User: What surface of the target does this binder cover?

Reply: It covers a mostly helical face of a DUF433 domain-containing protein from Cyanobacteriota, where leucines, isoleucines and alanines form a hydrophobic patch bordered by charged residues and loops.

User: The binder is an 80-residue minibinder, and these are the sequences.

Target: MKLDRITSNPNRMNGQPCIRNLRLTVRRVIELLATYPDRAELHQEFPELEDEDIRQALIFASSYLDDRIIELPNRYEAVA

Starting binder: SPEEQRAAIRAAFKAVLEKALQIHETGDESDENENELRRFARDLKRKSRDSFILAVALVNVIKTLPMGPAIVRMAIKKLN

In silico complex, binder last:
């Protein structure tokens, strides 16, 4: 499946995957979804975030669950 | 080992999603089912905060997005 709403640019958000051309990372979208279980409230606070953006962000994050989410320690643990 | 830790996180994540789908599909919101879901979620959170946040986001979208259940099923399939 093509995830054309997910973008990666080394000059934006340290190359983190983002939604379209927004300053909104996939990680941030997932955090928002966990914080705002009411879709209407999420839409009110972030009107630029469309349902298709959410669908693609979740599929993308799930595709990397095994490798990226599990293997992404916090900054201090990875550096120290 | 990192492989054993990843397998444990994957299993815990899958358990949360499968239980949430079961509750949604059956409509059985009994205390037993809700307590088991809460226990699985707590176990996942202990193992991986990032995977826990993704699981919460996925559980929340089951009822709030038209394709919510399909997205969760796709995430489970990715882990197999």
């Amino acid at each position: 499946m093509k995830l054309d709403r997910i973008t990666s640019n080394p000059n934006r958000m340290n190359g983190q995957p983002c939604i379209r051309n927004l300053r909104l990372t996939v990680r941030r979208v997932i955090e928002l979804l966990a914080t705002y279980p009411d879709r209407a409230e999420l839409h009110q606070e972030f009107p630029e975030l469309e349902d298709e953006d959410i669908r693609q962000a979740l599929i993308f994050a799930s595709s990397y669950l095994d490798d990226r989410i599990i293997e992404l320690p916090n900054r201090y643990e990875a550096v120290a | 080992s990192p492989e054993e830790q990843r397998a444990a996180i994957r299993a815990a994540f899958k358990a949360v999603l499968e239980k949430a789908l079961q509750i949604h599909e059956t409509g059985d919101e009994s205390d037993e089912n809700e307590n088991e879901l809460r226990r699985f979620a707590r176990d996942l959170k202990r193992k991986s905060r990032d995977s826990f946040i993704l699981a919460v986001a996925l559980v929340n979208v089951i009822k709030t997005l038209p394709m919510g259940p399909a997205i969760v099923r796709m995430a489970i399939k990715k882990l197999n």

How are its variants compared?

Reply: Each carries one mutation and is compared with the template, the best design so far. The starting binder meets the target mainly through helices 3 and 4. All structures and effects on binding are computed, and none has been tested by experiment.

User: What does N60S do?

Reply: N60S ranks far worse. In helix 3, the binder's Asn60 hydrogen-bonds to the backbone of target Leu33 and rests against Pro37. With serine, no reliable binding pose emerges, possibly because the shorter side chain cannot reach that backbone.

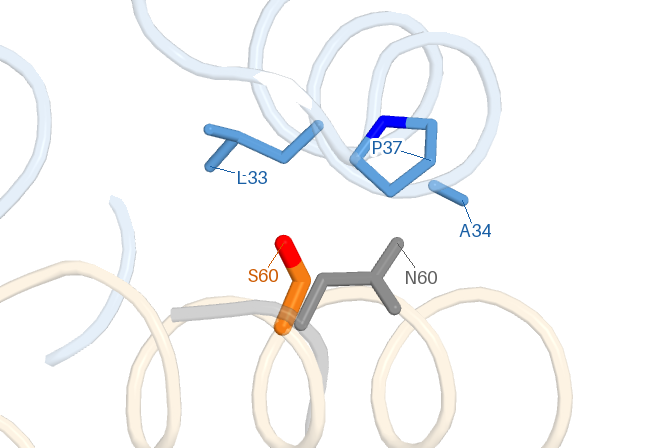
N60S is overlaid on the template's pose near target Leu33, Ala34 and Pro37, with the old side chain gray, the new one orange and the target's residues blue. These views use one predicted model apiece and draw its polar contacts as dashes; the discussion ignores those that don't recur across predictions.

User: And L79M, in helix 4?

Reply: Predicted affinity falls sharply with L79M. The binder's Leu79 touches target Leu65, whereas methionine finds no lasting partner, and the binder's own Leu65 also loses contact with target Ile54. Branched leucine may seat this end of the helix better than flexible methionine.

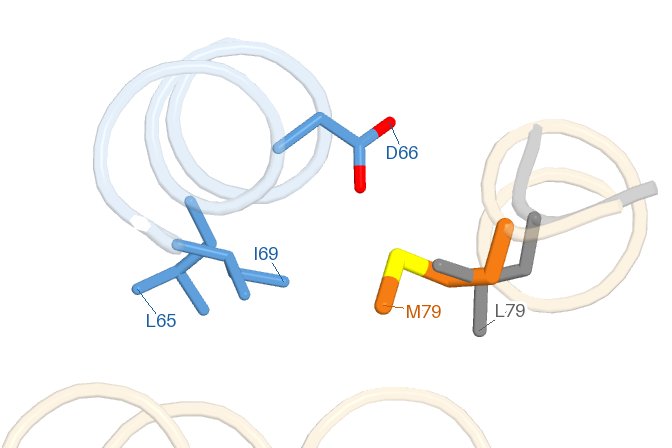
L79M is shown with target Leu65, Asp66 and Ile69.

User: How does V56Y fare?

Reply: V56Y is expected to reduce affinity greatly. Both side chains lie against target Ala34 from helix 3. Elsewhere, binder Asn60 gains a hydrogen bond to that alanine's backbone, and binder Arg6 leaves target Ile70. The ring may be too bulky, though these contacts do not clearly explain the drop.

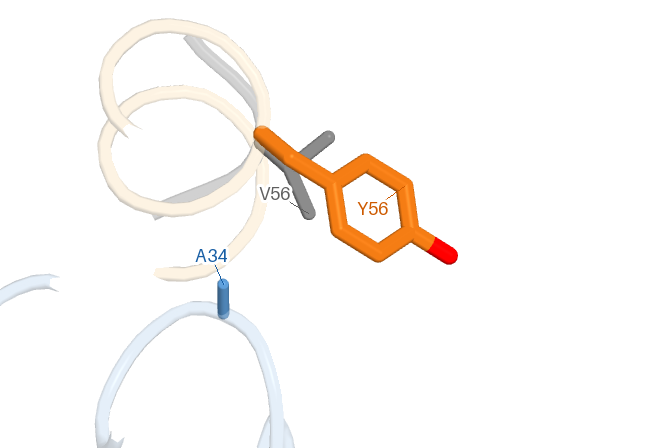
V56Y is shown beside target Ala34.

User: What about T64S?

Reply: T64S ranks better and becomes the template. Threonine and serine alike only graze target Pro37 and Arg39 from the end of helix 3. Binder Asn60 gains the backbone bond to target Ala34 and binder Arg6 leaves target Ile70, but both shifts also accompany V56Y, so the cause remains unclear.

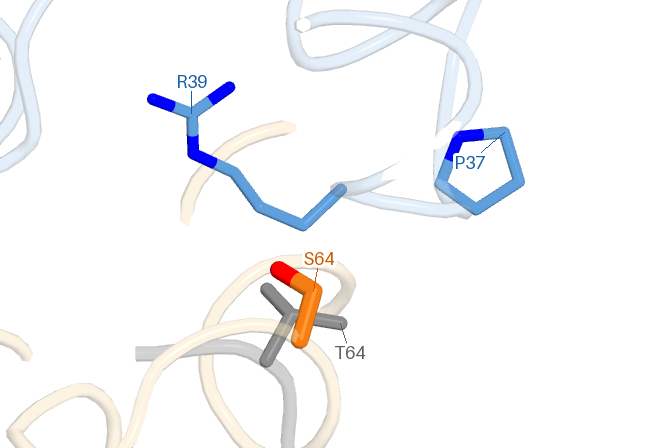
T64S appears with target Pro37 and Arg39.

User: What happens with L54I?

Reply: Predicted binding is reduced with L54I. The binder's Leu54, in helix 3, sits against target Ile30 and Ala61. Isoleucine keeps both and adds target Leu72, so lost contacts are not the explanation. Its branch near the backbone may suit this helical site less well.

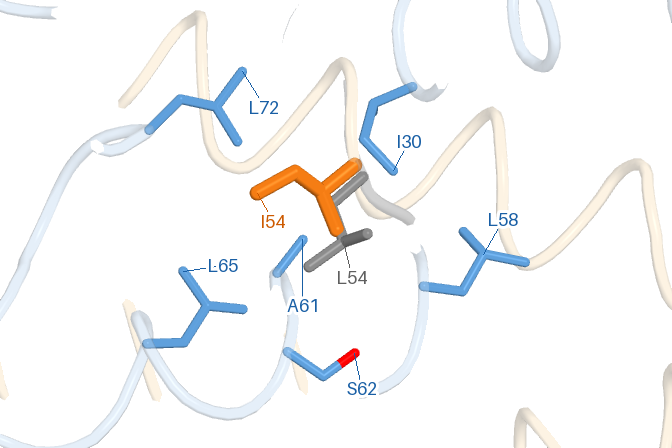
L54I is shown among target Ile30, Ala61, Leu65 and Leu72.

User: And I71T?

Reply: I71T leaves predicted binding essentially unchanged and is not kept. Threonine touches target Arg55 and Leu58 just as isoleucine does, suggesting that this helix 4 position tolerates a smaller, more polar side chain.

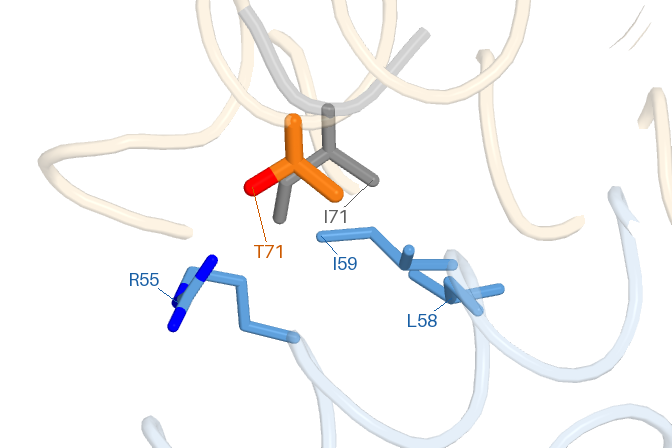
I71T is drawn with target Arg55, Leu58 and Ile59.

User: How does A57I compare?

Reply: Predicted affinity is much lower with A57I. The binder's Ala57 tucks its methyl group against target Ile30 and Leu33, and the isoleucine variant cannot be placed with confidence. Helix 3 probably lies too close to the target here to admit a larger group.

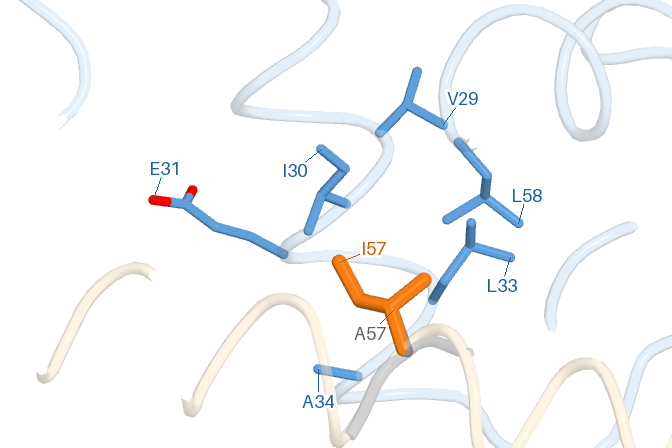
A57I is overlaid on the template's pose near target Ile30, Leu33 and Ala34.

User: What is the effect of N60M?

Reply: N60M ranks far worse. The template's Asn60 bonds to the backbones of target Leu33 and Ala34 and touches Pro37, while methionine yields no dependable pose. Together with the serine result, this suggests that the site needs both the reach and the hydrogen-bond donor of asparagine's amide.

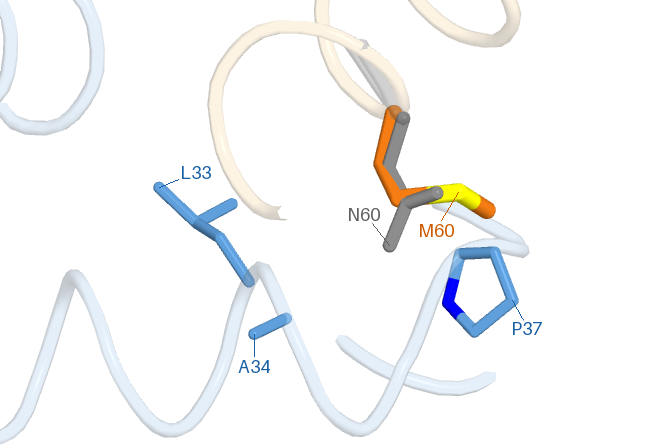
N60M is laid onto the template's pose beside target Leu33, Ala34 and Pro37.

User: And R6I, in helix 1?

Reply: R6I ranks about the same, so arginine stays. The template's Arg6 leans on target Ile69, whereas isoleucine has no consistent contact, and binder Val61 picks up target Leu33. The arginine contact appears to contribute little.

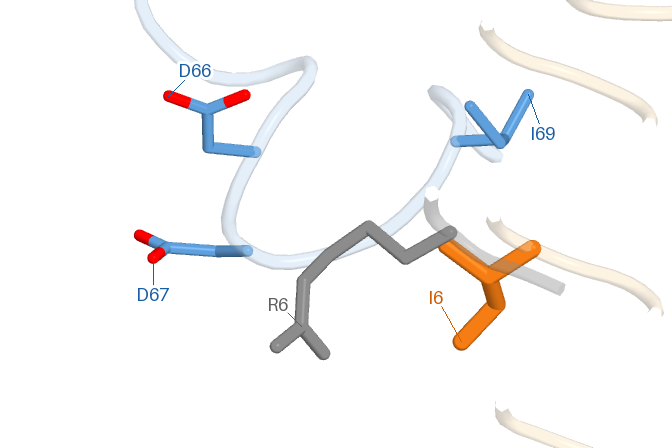
R6I is shown near target Asp66, Asp67 and Ile69.

User: What does L54Q give?

Reply: L54Q is expected to reduce affinity substantially. Where binder Leu54 meets target Ile30 and Ala61, glutamine leaves the pose uncertain. Burying a polar amide among those nonpolar groups is probably costly, and the isoleucine result suggests that shape matters too.

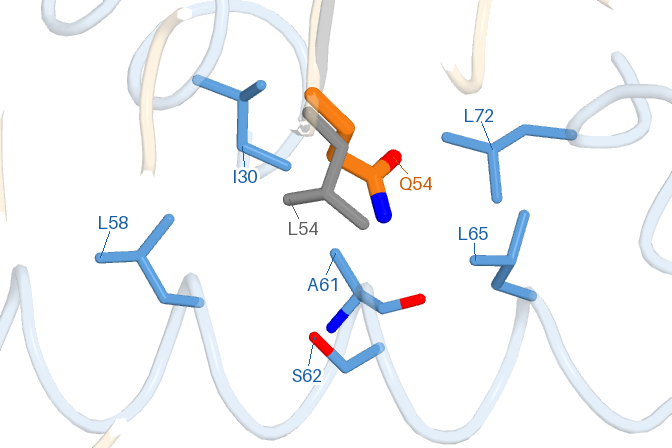
L54Q is overlaid on the template's pose among target Ile30, Ala61 and Leu72.

User: What about R6K?

Reply: Predicted affinity holds about level with R6K, and the template stays. Lysine preserves the positive charge and the contact with target Ile69, while binder Leu54 gains target Leu65. Since isoleucine is tolerated too, this position seems permissive.

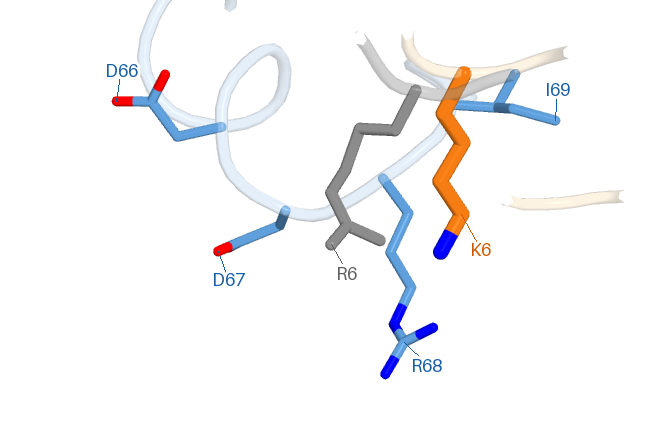
R6K appears with target Asp66, Asp67, Arg68 and Ile69.

User: How does M74V do?

Reply: M74V ranks about even with the template and is not adopted. Valine keeps methionine's contact with target Ile59, and binder Lys78, a turn along helix 4, gains target Ser63. A shorter hydrophobic group seems sufficient here.

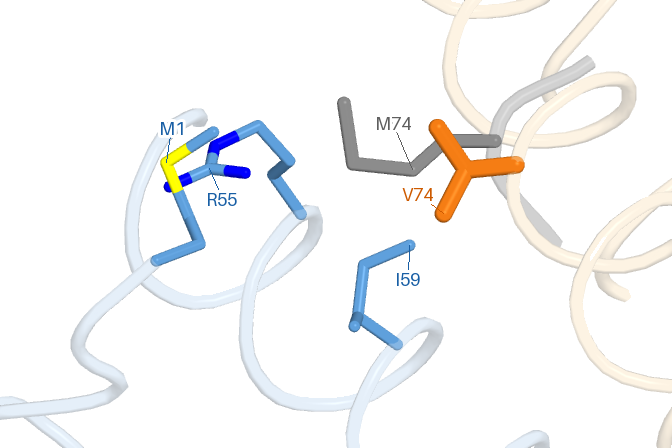
M74V is shown with target Met1, Arg55 and Ile59.

User: And A57Y?

Reply: With A57Y, predicted affinity falls steeply. The close fit of binder Ala57 against target Ile30 and Leu33 gives way to a complex with no trustworthy arrangement. Aromatic and aliphatic replacements both fare badly, which points to a lack of room.

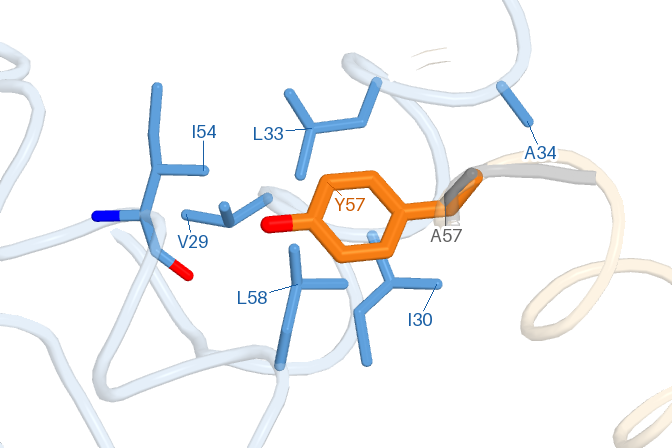
A57Y is laid onto the template's pose near target Ile30, Leu33, Ile54 and Leu58.

User: What happens with S64D?

Reply: S64D ranks worse. Binder Ser64 only brushes target Pro37 and Arg39, while aspartate settles against that arginine without forming a salt bridge. Binder Leu54 also gains target Leu65. The carboxylate may give up some surrounding water without a well-aligned charge partner to compensate.

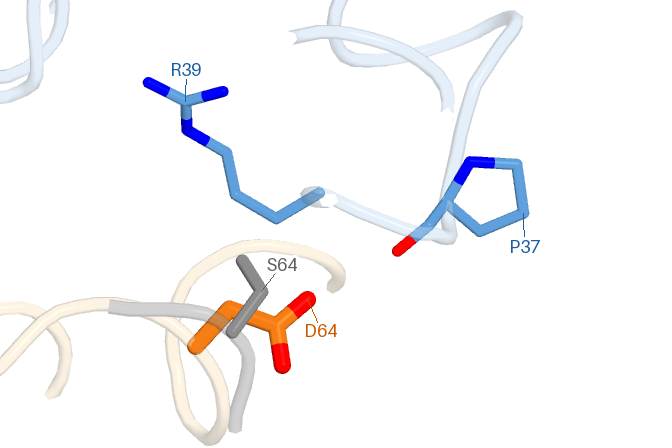
S64D is drawn beside target Pro37 and Arg39.

User: What about N35D, in helix 2?

Reply: Predicted binding is effectively unchanged by N35D, which is not carried forward. Neither asparagine nor aspartate keeps any contact with the target, so the added charge is probably too remote to matter.

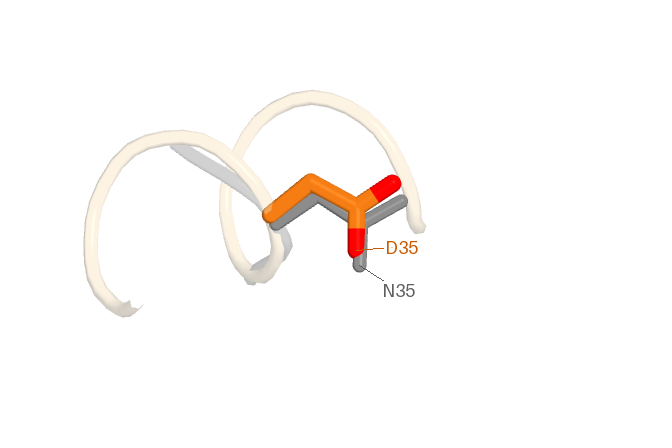
N35D is shown with no target residue close enough to draw.

User: How does I53W compare?

Reply: Predicted binding is greatly reduced with I53W. The binder's Ile53, in helix 3, lies against target Glu31, and the tryptophan variant has no convincing docked position. Its large double ring may keep the two helices from approaching closely.

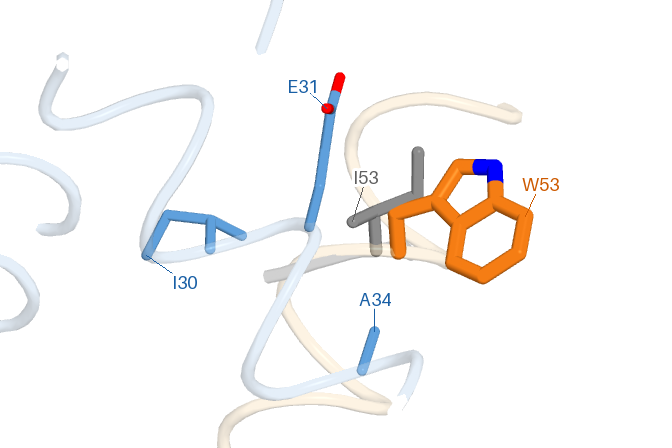
I53W is overlaid on the template's pose near target Ile30, Glu31 and Ala34.

User: What does L65D do?

Reply: L65D is expected to enhance affinity and joins T64S in the template. In the loop between helices 3 and 4, binder Leu65 touches target Arg39 and Ile54. Aspartate instead forms salt bridges with target Arg39 and Arg55 and rests against the latter, which plausibly outweighs repulsion from nearby target Asp51. Binder Ser64 also gains a hydrogen bond to target Arg39. Farther away, binder Leu54 gains target Leu65, and binder Ile71 loses target Leu58.

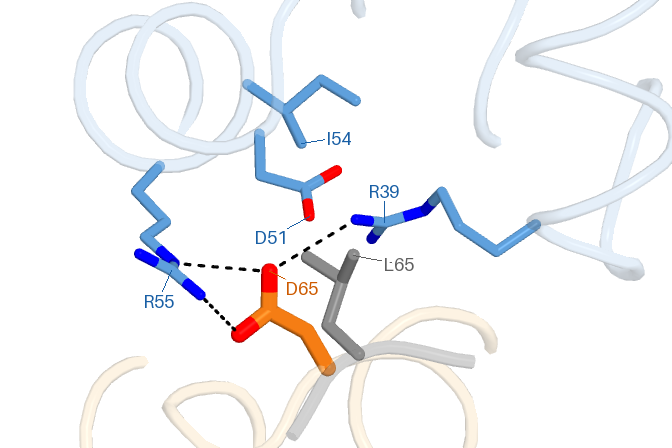
L65D is shown among target Arg39, Asp51, Ile54 and Arg55.

User: And A75Y?

Reply: Predicted affinity rises with A75Y, and the mutation is kept. Binder Ala75, in helix 4, scarcely reaches target Ser62. Tyrosine lies against target Leu58, Ser62 and Leu65 and hydrogen-bonds to the backbones of the first two, so it seems to fill spare room while satisfying polar groups. Other contacts shift as well: binder Ala57 gains target Ala34, and binder Lys78 gains target Ser62 and Leu65. Binder Phe13 and Leu54 lose target Leu65, and Leu54 also loses target Ala61.

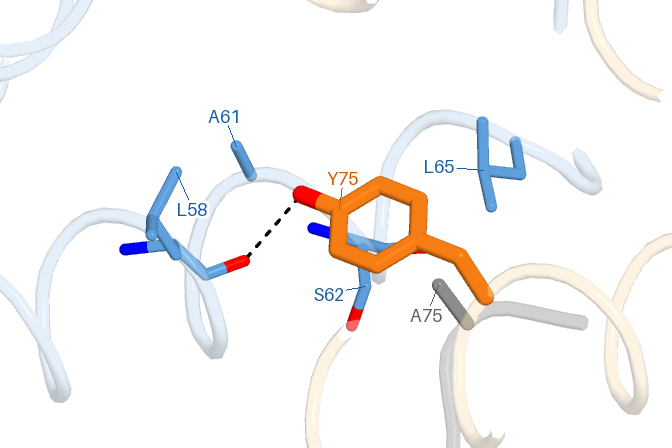
A75Y is drawn with target Leu58, Ala61, Ser62 and Leu65.

User: Which design is best overall?

Reply: The design combining T64S, L65D and A75Y ranks far better than the start, and its interface is predicted with confidence.

Final binder: SPEEQRAAIRAAFKAVLEKALQIHETGDESDENENELRRFARDLKRKSRDSFILAVALVNVIKSDPMGPAIVRMYIKKLN

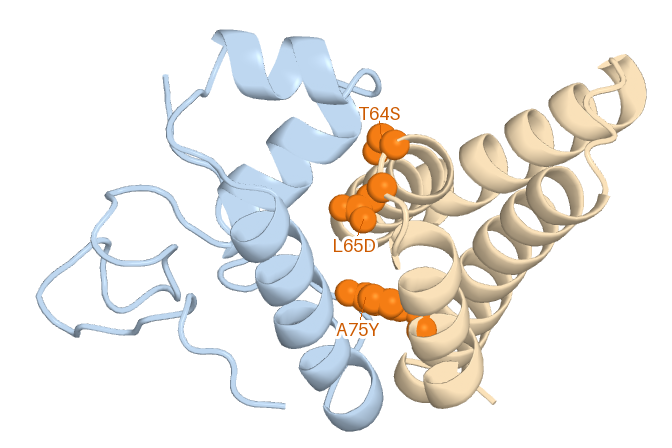
The final complex shows the target in pale blue and the binder in pale orange, with the side chains from T64S, L65D and A75Y as orange spheres.

User: So what does this target want from a binder?

Reply: The predictions favor a closely fitted helix 3 over target Ile30, Leu33 and Ala34. On the binder, that means a tiny Ala57 surrounded by the moderately sized hydrophobic Ile53, Leu54 and Val56, with the amide of Asn60 bonding to the target's backbone. They disfavor added bulk at binder positions 53, 56 and 57, a polar or differently branched residue at 54, and loss of the amide at 60.

At the charged rim, they favor a small, neutral Ser64 on the binder and an acidic Asp65 that reaches both target Arg39 and Arg55. Placement matters, since aspartate at binder position 64 lowers predicted affinity.

Along binder helix 4, they favor Tyr75, combining an aromatic ring with hydrogen bonds at target Leu58 and Ser62, and leucine over methionine at 79, facing target Leu65. Binder positions 6, 35, 71 and 74 tolerate the substitutions tried, with no clear predicted gain.